# Nanobody design against ribosomal protein S24e

The target was 30S ribosomal protein S24e from Candidatus Pacearchaeota, possibly a single domain of it.

Target sequence: MEIIEDKQNELLRRRELKIITDAGKNPSMEDAVRLIAEHFKADEENIVVKSIRGKFGRKTFLIVASIYTNKEDKEKTEIISKKKRDAVKKAAETTAAPKAEGEKKEETQ

Starting nanobody, numbered sequentially rather than by an antibody scheme: QVQLVETGGGLVQPGGSLRLSCTASGFTGKIYYMTWYRQAPGKQRELVAVIYTGDGSTNYTDSVRGRFTISRDNTKNMVYLQMNSLKPEDTAVYYCNVNENYSWGQGTQVTVSS

Predicted structure:
């Protein structure tokens, strides 16, 4: 991993990163989040990967990402698509205990 | 597509005041925060102020804290920058933006000189 840019954005309360990785293949968004979390000792929930771009003619990838101070600052700044929110909500419902099936219709926050 | 129109710039003497306005149109999603940036000649664009739409909280770069005030119209997609106690180093083209939007307006020129 090579760190091209590591800037603290105090106004948006995030650490802004540009890194190059030699992955051999195009990393997934999940792979990039995991890589950043491990290297920077950060919680995955605080990481947003903005882009992953291959370098022309090379097997290296430029990852643009941000690490937020906390989840609340991330949620204030980042646009979370309805599709992603629905997927997270659906996953939480499928792991809910059966004894709460009547109450599973309660709104979550 | 998002359209950003900045207005209110001009020539002003040191110690003077200006109020910048920005209208965001063509936006189809929820606005989570609104920003002002500036770009002085030969320098990179820098983030100056932010206002969050949820709780109304604000933040500023140290060079303008206490002199500039970002605000918004709660009922419209408009953001303002009240600039007081202007200094020559505040001379720049000022740009607004919304969320992580990648496109920019024309900006509005602010010139502070005696």

Nothing here was measured experimentally: all structures and binding effects were computed predictions.

## The CDR2 and CDR3 contacts

Step 1 mutated the binder's serine 57 to proline, in CDR2, and ranked worse than the starting design, which served as the template. Ser57 had made a hydrogen bond to target Lys76. The variant gave no reliable pose, perhaps because proline lacks a hydroxyl and restricts the backbone.

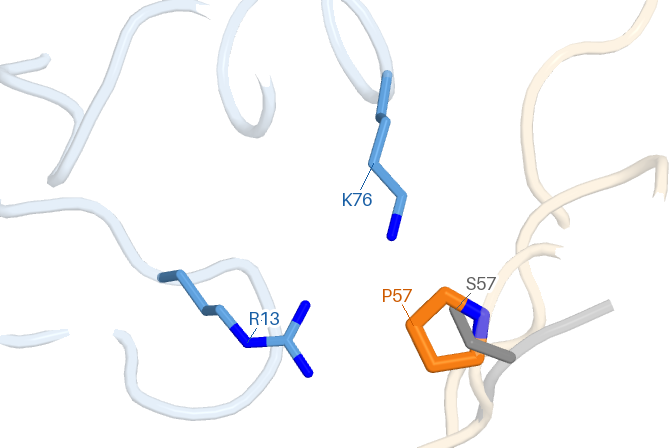
Serine 57 to proline on the template's pose near target Arg13 and Lys76, with the old side chain gray, the new one orange and target residues blue. Only one of the repeated predictions is pictured each time, with dashes for its possible hydrogen bonds; a bond that most other predictions lack is treated as absent in the text.

Step 2 combined tyrosine 33 to leucine in CDR1 with glutamate 100 to leucine in CDR3, and underperformed in silico. Tyr33 had rested against target Leu12 and Thr77, while Glu100 had formed salt bridges with target Arg14 and Lys50, which leucine cannot do. The variant's placement was uncertain, and the two effects could not be separated.

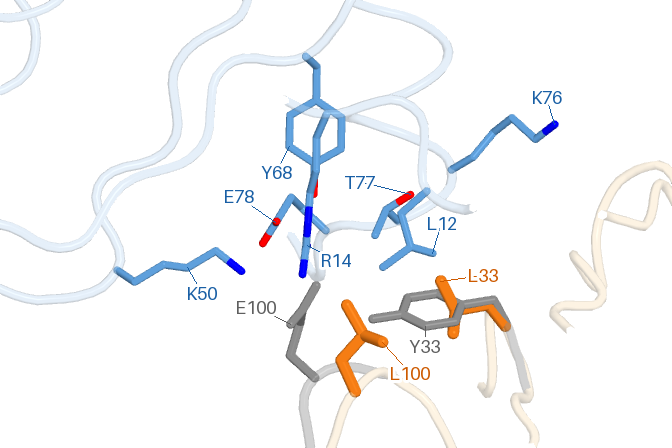
Tyrosine 33 to leucine and glutamate 100 to leucine on the template's pose, near target Leu12, Arg14, Lys50 and Thr77.

In step 3, tyrosine 52 to phenylalanine in CDR2 was inferior by the score. Tyr52 had lain against target Lys76, and removing only its hydroxyl left no dependable model of the complex. That hydroxyl had shown no hydrogen bond to the target, so the contacts did not explain the loss.

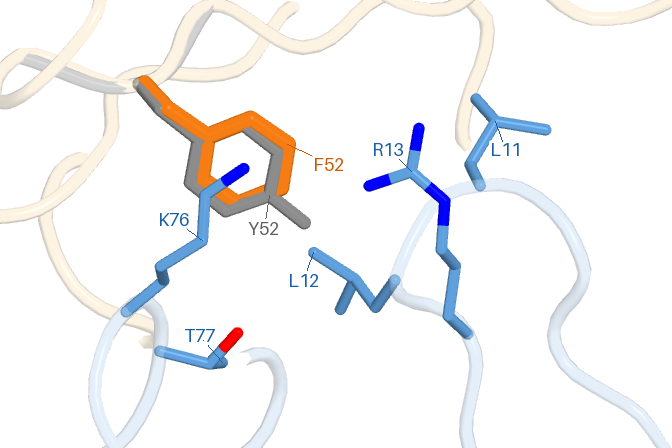
Tyrosine 52 to phenylalanine on the template's pose, near target Leu12, Lys76 and Thr77.

Serine 57 to tyrosine and glutamate 100 to aspartate, paired in step 4, ranked worse. One put a bulky ring in place of the serine bonded to target Lys76, and the other shortened the acid facing target Arg14 and Lys50. Either could have explained why no clear binding mode emerged.

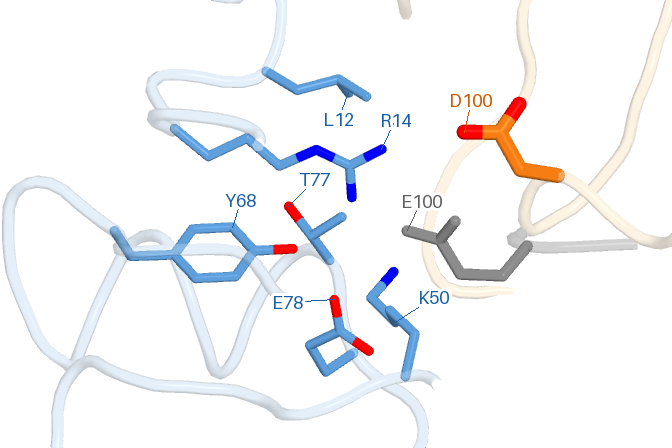
Glutamate 100 to aspartate on the template's pose, near target Arg14, Lys50 and Glu78.

Step 5 changed asparagine 99 to tryptophan in CDR3 and underperformed in silico. Asn99 had touched target Ile79. A larger nonpolar group can suit an isoleucine partner, but this variant could not be placed with confidence, possibly because the indole ring lacked room.

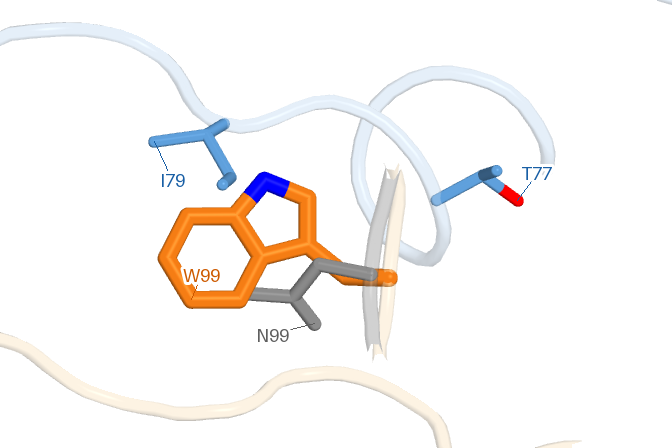
Asparagine 99 to tryptophan on the template's pose, near target Thr77 and Ile79.

With threonine 53 to isoleucine in CDR2 and glutamate 100 to phenylalanine, step 6 was inferior by the score. Thr53 had no consistent target contact, whereas Glu100 had held salt bridges. Their removal was the more obvious suspect for the unresolved pose, although it was not isolated.

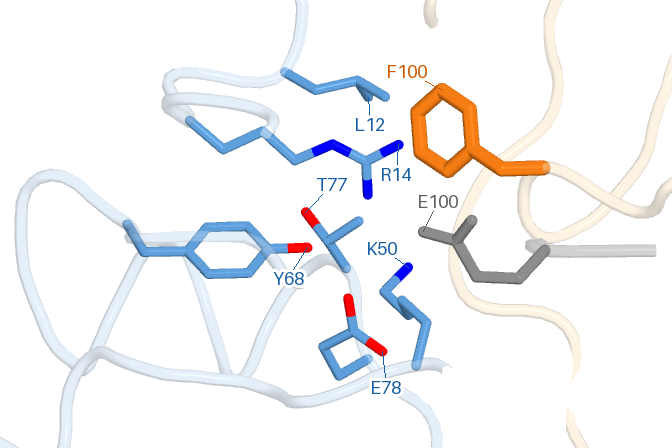
Glutamate 100 to phenylalanine on the template's pose, near target Arg14, Lys50 and Glu78.

Step 7, tyrosine 52 to arginine, ranked worse. The ring against target Lys76 gave way to a flexible, positive side chain, and no trustworthy pose resulted. Repulsion from that lysine and nearby target Arg13 may have contributed.

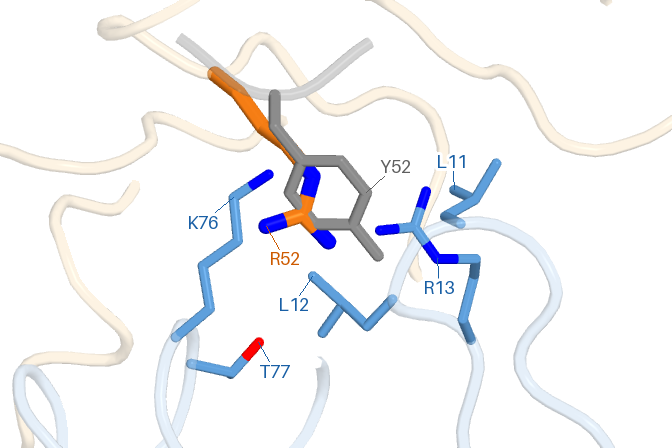
Tyrosine 52 to arginine, near target Arg13, Lys76 and Thr77.

Glutamate 100 to methionine underperformed in silico in step 8. Methionine has similar length but cannot form salt bridges, and the complex was left poorly defined. This single mutation suggested that pairing with target Arg14 and Lys50 outweighed any repulsion from neighboring target Glu78. The starting design was still the template.

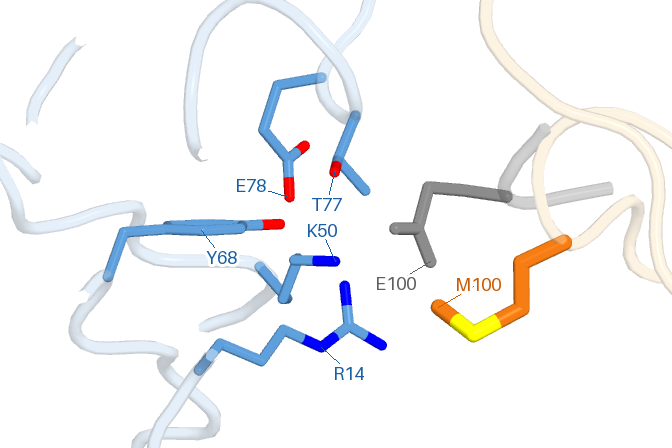
Glutamate 100 to methionine on the template's pose, near target Arg14, Lys50 and Glu78.

## Around the target's Leu11 and Leu12

Step 9 joined tyrosine 33 to leucine with tyrosine 52 to tryptophan, ranked far better, and became the template. In a shifted pose, Leu33 kept the contact with target Leu12 but not with Thr77. Trp52 still lay against target Lys76, and it also reached Leu12 and hydrogen-bonded to Thr77. Binder Val50 gained contact with target Leu12, while Asn99 left target Ile79.

Tryptophan offers both a broad nonpolar face and a hydrogen-bond donor, which plausibly suited this mixed surface. The smaller leucine may have made room for it, but the credit belonged to the pair.

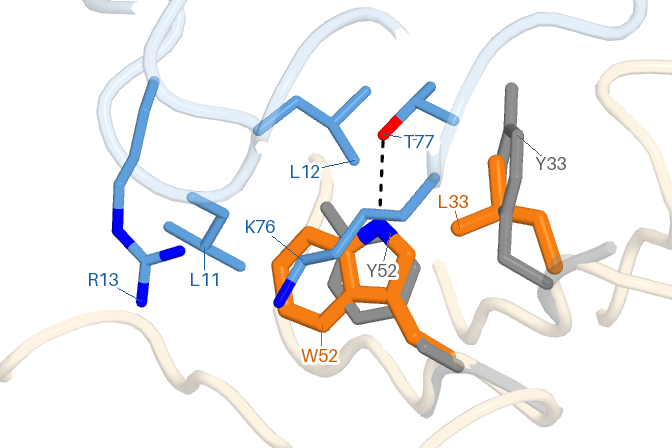
Tyrosine 33 to leucine and tyrosine 52 to tryptophan, with the old binder laid onto the new pose, near target Leu12, Lys76 and Thr77.

In step 10, valine 50 to phenylalanine in CDR2 was far inferior to the new template by the score. Val50 had fitted against target Leu11 and Leu12. Phenylalanine is also hydrophobic, so the lack of a credible pose pointed to excess bulk in an already filled space.

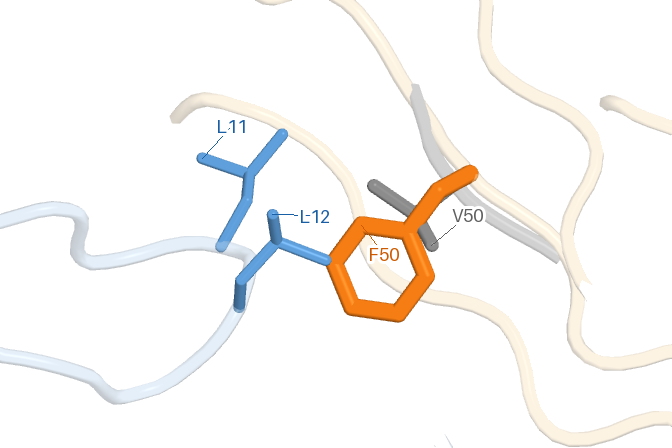
Valine 50 to phenylalanine on the template's pose, near target Leu11 and Leu12.

Asparagine 59 to phenylalanine, also in CDR2, underperformed by a wide margin in silico in step 11. Asn59 had both touched target Leu11 and hydrogen-bonded to its backbone. The variant had no well-defined placement, suggesting that a nonpolar ring could not stand in for that polar anchor.

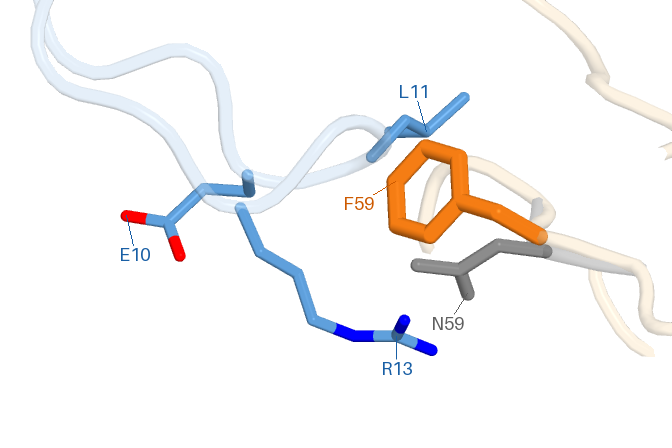
Asparagine 59 to phenylalanine on the template's pose, near target Glu10, Leu11 and Arg13.

Step 12 made two mutations, lysine 30 to serine in CDR1 and tryptophan 52 to tyrosine, and ranked worse. Neither residue at position 30 engaged the target steadily. The pose moved, and Tyr52 kept target Lys76 but lost the Leu12 contact and the Thr77 hydrogen bond. The reversion was therefore the likelier cause, though it was not tested alone.

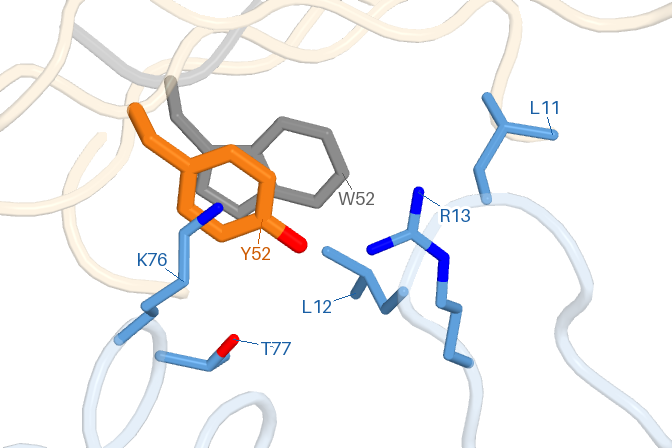
Tryptophan 52 to tyrosine, near target Leu12, Lys76 and Thr77.

## The salt bridges and the interface rim

Glycine 29 to aspartate in CDR1, together with aspartate 55 to asparagine in CDR2, made step 13 inferior by the score. Gly29 had only grazed target Gly102, whereas Asp55 had formed a salt bridge with target Lys76. Neither replacement held a lasting contact, and Ser57 lost its bond to that lysine as the pose shifted. Neutralizing Asp55 probably mattered more, though the mutations came together.

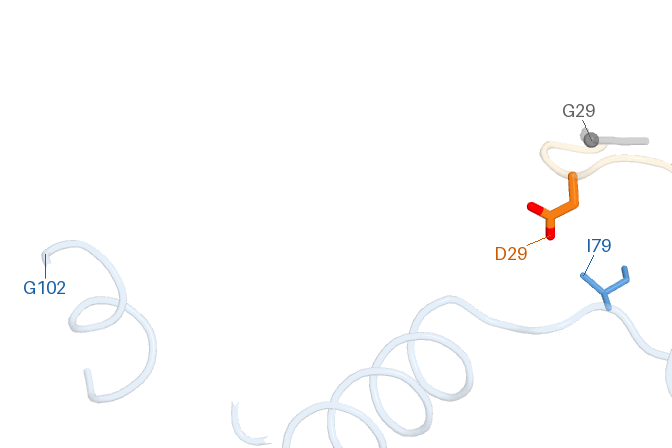
Glycine 29 to aspartate, near target Ile79 and Gly102.

Step 14 tested glutamate 100 to aspartate alone and ranked far worse. Asp100 retained the salt bridges with target Arg14 and Lys50 and stayed close to Glu78, while Leu33 gained contact with target Thr77. These contacts did not account for the large drop. The binder did move, so the shorter acid may have kept its partners at the expense of overall fit.

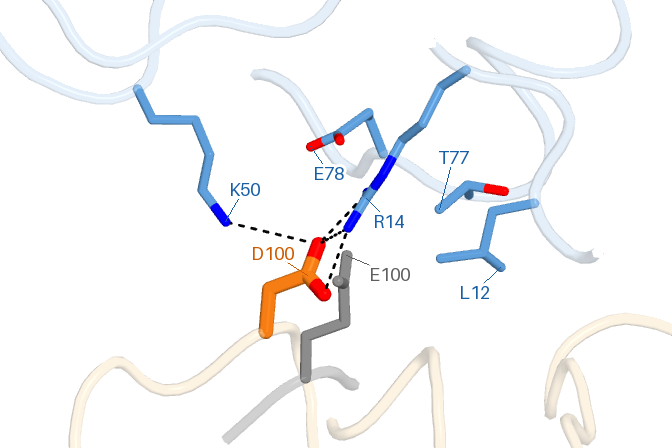
Glutamate 100 to aspartate, near target Arg14, Lys50 and Glu78.

In step 15, aspartate 55 to tyrosine underperformed heavily in silico. The salt bridge with target Lys76 became a simple packing contact, and the altered pose brought binder Tyr32 against target Ile80. As in step 13, the result suggested that packing or neutral polarity could not replace a negative charge here.

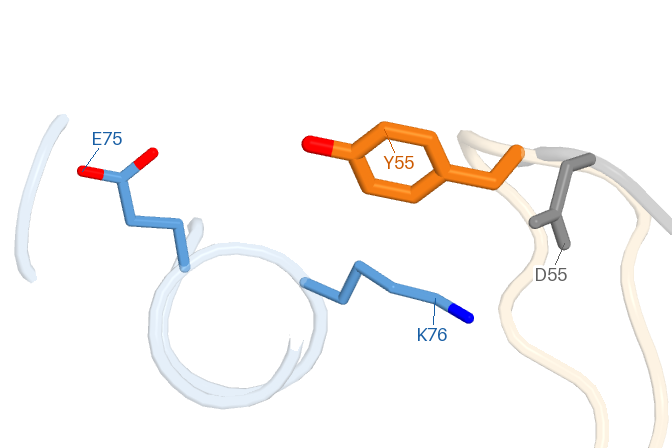
Aspartate 55 to tyrosine, near target Glu75 and Lys76.

Step 16, glycine 29 to asparagine with threonine 53 to serine, ranked about level with the template and was not kept. The pose shifted and the faint touch on target Gly102 disappeared. Neither new residue made a persistent contact, consistent with both positions lying outside the core interface.

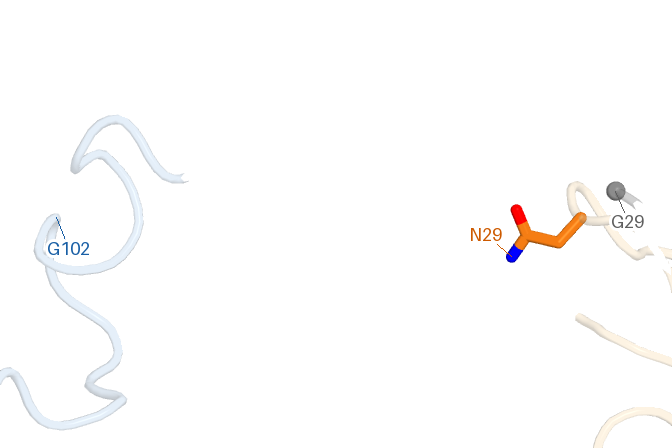
Glycine 29 to asparagine, near target Gly102.

## The target's helix at Glu75 to Thr77

Tyrosine 32 to lysine, in CDR1, outperformed the template in silico in step 17 and replaced it. Tyr32 had rested on target Ile79. In an adjusted pose, Lys32 kept that contact, lay along target Lys76, and hydrogen-bonded to the backbone of target Glu75 and Glu78. Binder Asn99 also regained target Ile79.

Backbone carbonyls at the end of a helix often lack partners. Lysine's amino group probably satisfied them while its carbon chain preserved the packing.

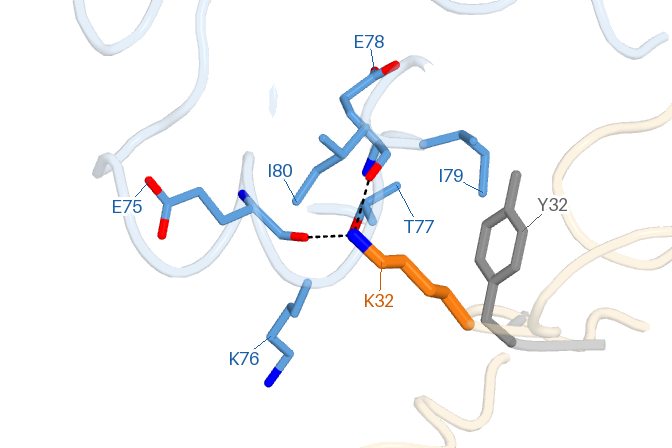
Tyrosine 32 to lysine, near target Glu75, Lys76, Glu78 and Ile79.

Step 18 changed tryptophan 52 to lysine, was inferior by the score, and was discarded. Trp52 had covered target Leu12, Arg13 and Lys76 and hydrogen-bonded to Thr77. Lys52 traded these contacts for a salt bridge with target Asp73 and sat near the like-charged Arg13. Asp55 added packing against target Lys76, but Ser57 lost its bond to it. The new salt bridge apparently could not repay the loss of the indole.

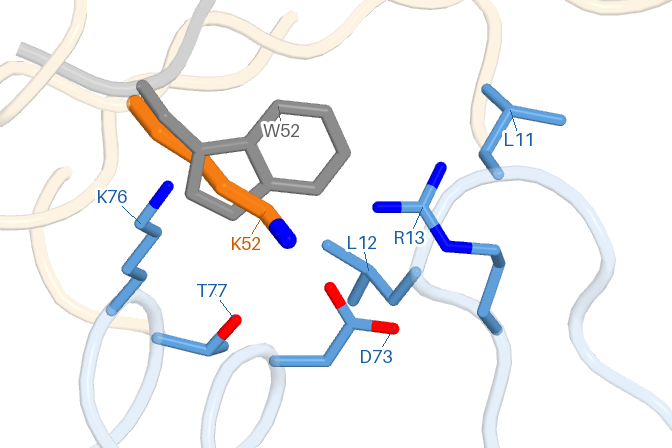
Tryptophan 52 to lysine, near target Leu12, Arg13, Asp73, Lys76 and Thr77.

## What this target wanted from a binder

The best design came from step 17 and carried tyrosine 32 to lysine, tyrosine 33 to leucine and tyrosine 52 to tryptophan. It ranked far better than the start, with moderate confidence in its predicted interface.

Final nanobody: QVQLVETGGGLVQPGGSLRLSCTASGFTGKIKLMTWYRQAPGKQRELVAVIWTGDGSTNYTDSVRGRFTISRDNTKNMVYLQMNSLKPEDTAVYYCNVNENYSWGQGTQVTVSS

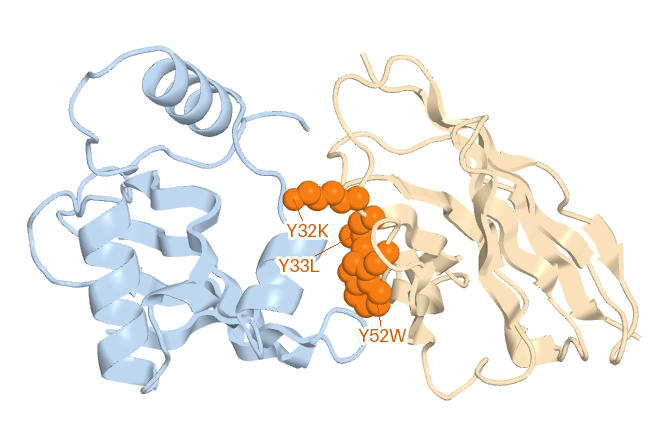
The final complex, with the target pale blue, the binder pale orange and side chains that differ from the start as orange spheres.

The predictions favored closely fitted nonpolar side chains over target Leu11 and Leu12, supplied by the binder's Leu33, framework Leu47, Val50 and Trp52. Tryptophan at 52 linked that patch to the target's helix, and the amide of Asn59 secured the target's Leu11 backbone.

Around this center, they favored Asp55 and Ser57 as partners for target Lys76, and the full length of Glu100 for target Arg14 and Lys50. At binder position 32, they preferred a long hydrogen-bond donor that reached the target's backbone at Glu75 and Glu78, with Asn99 joining it against target Ile79.

They disfavored large rings at binder positions 50, 59 and 99, proline at 57, a positive charge at 52, loss of the acid at 55, and a neutral or shorter side chain at 100.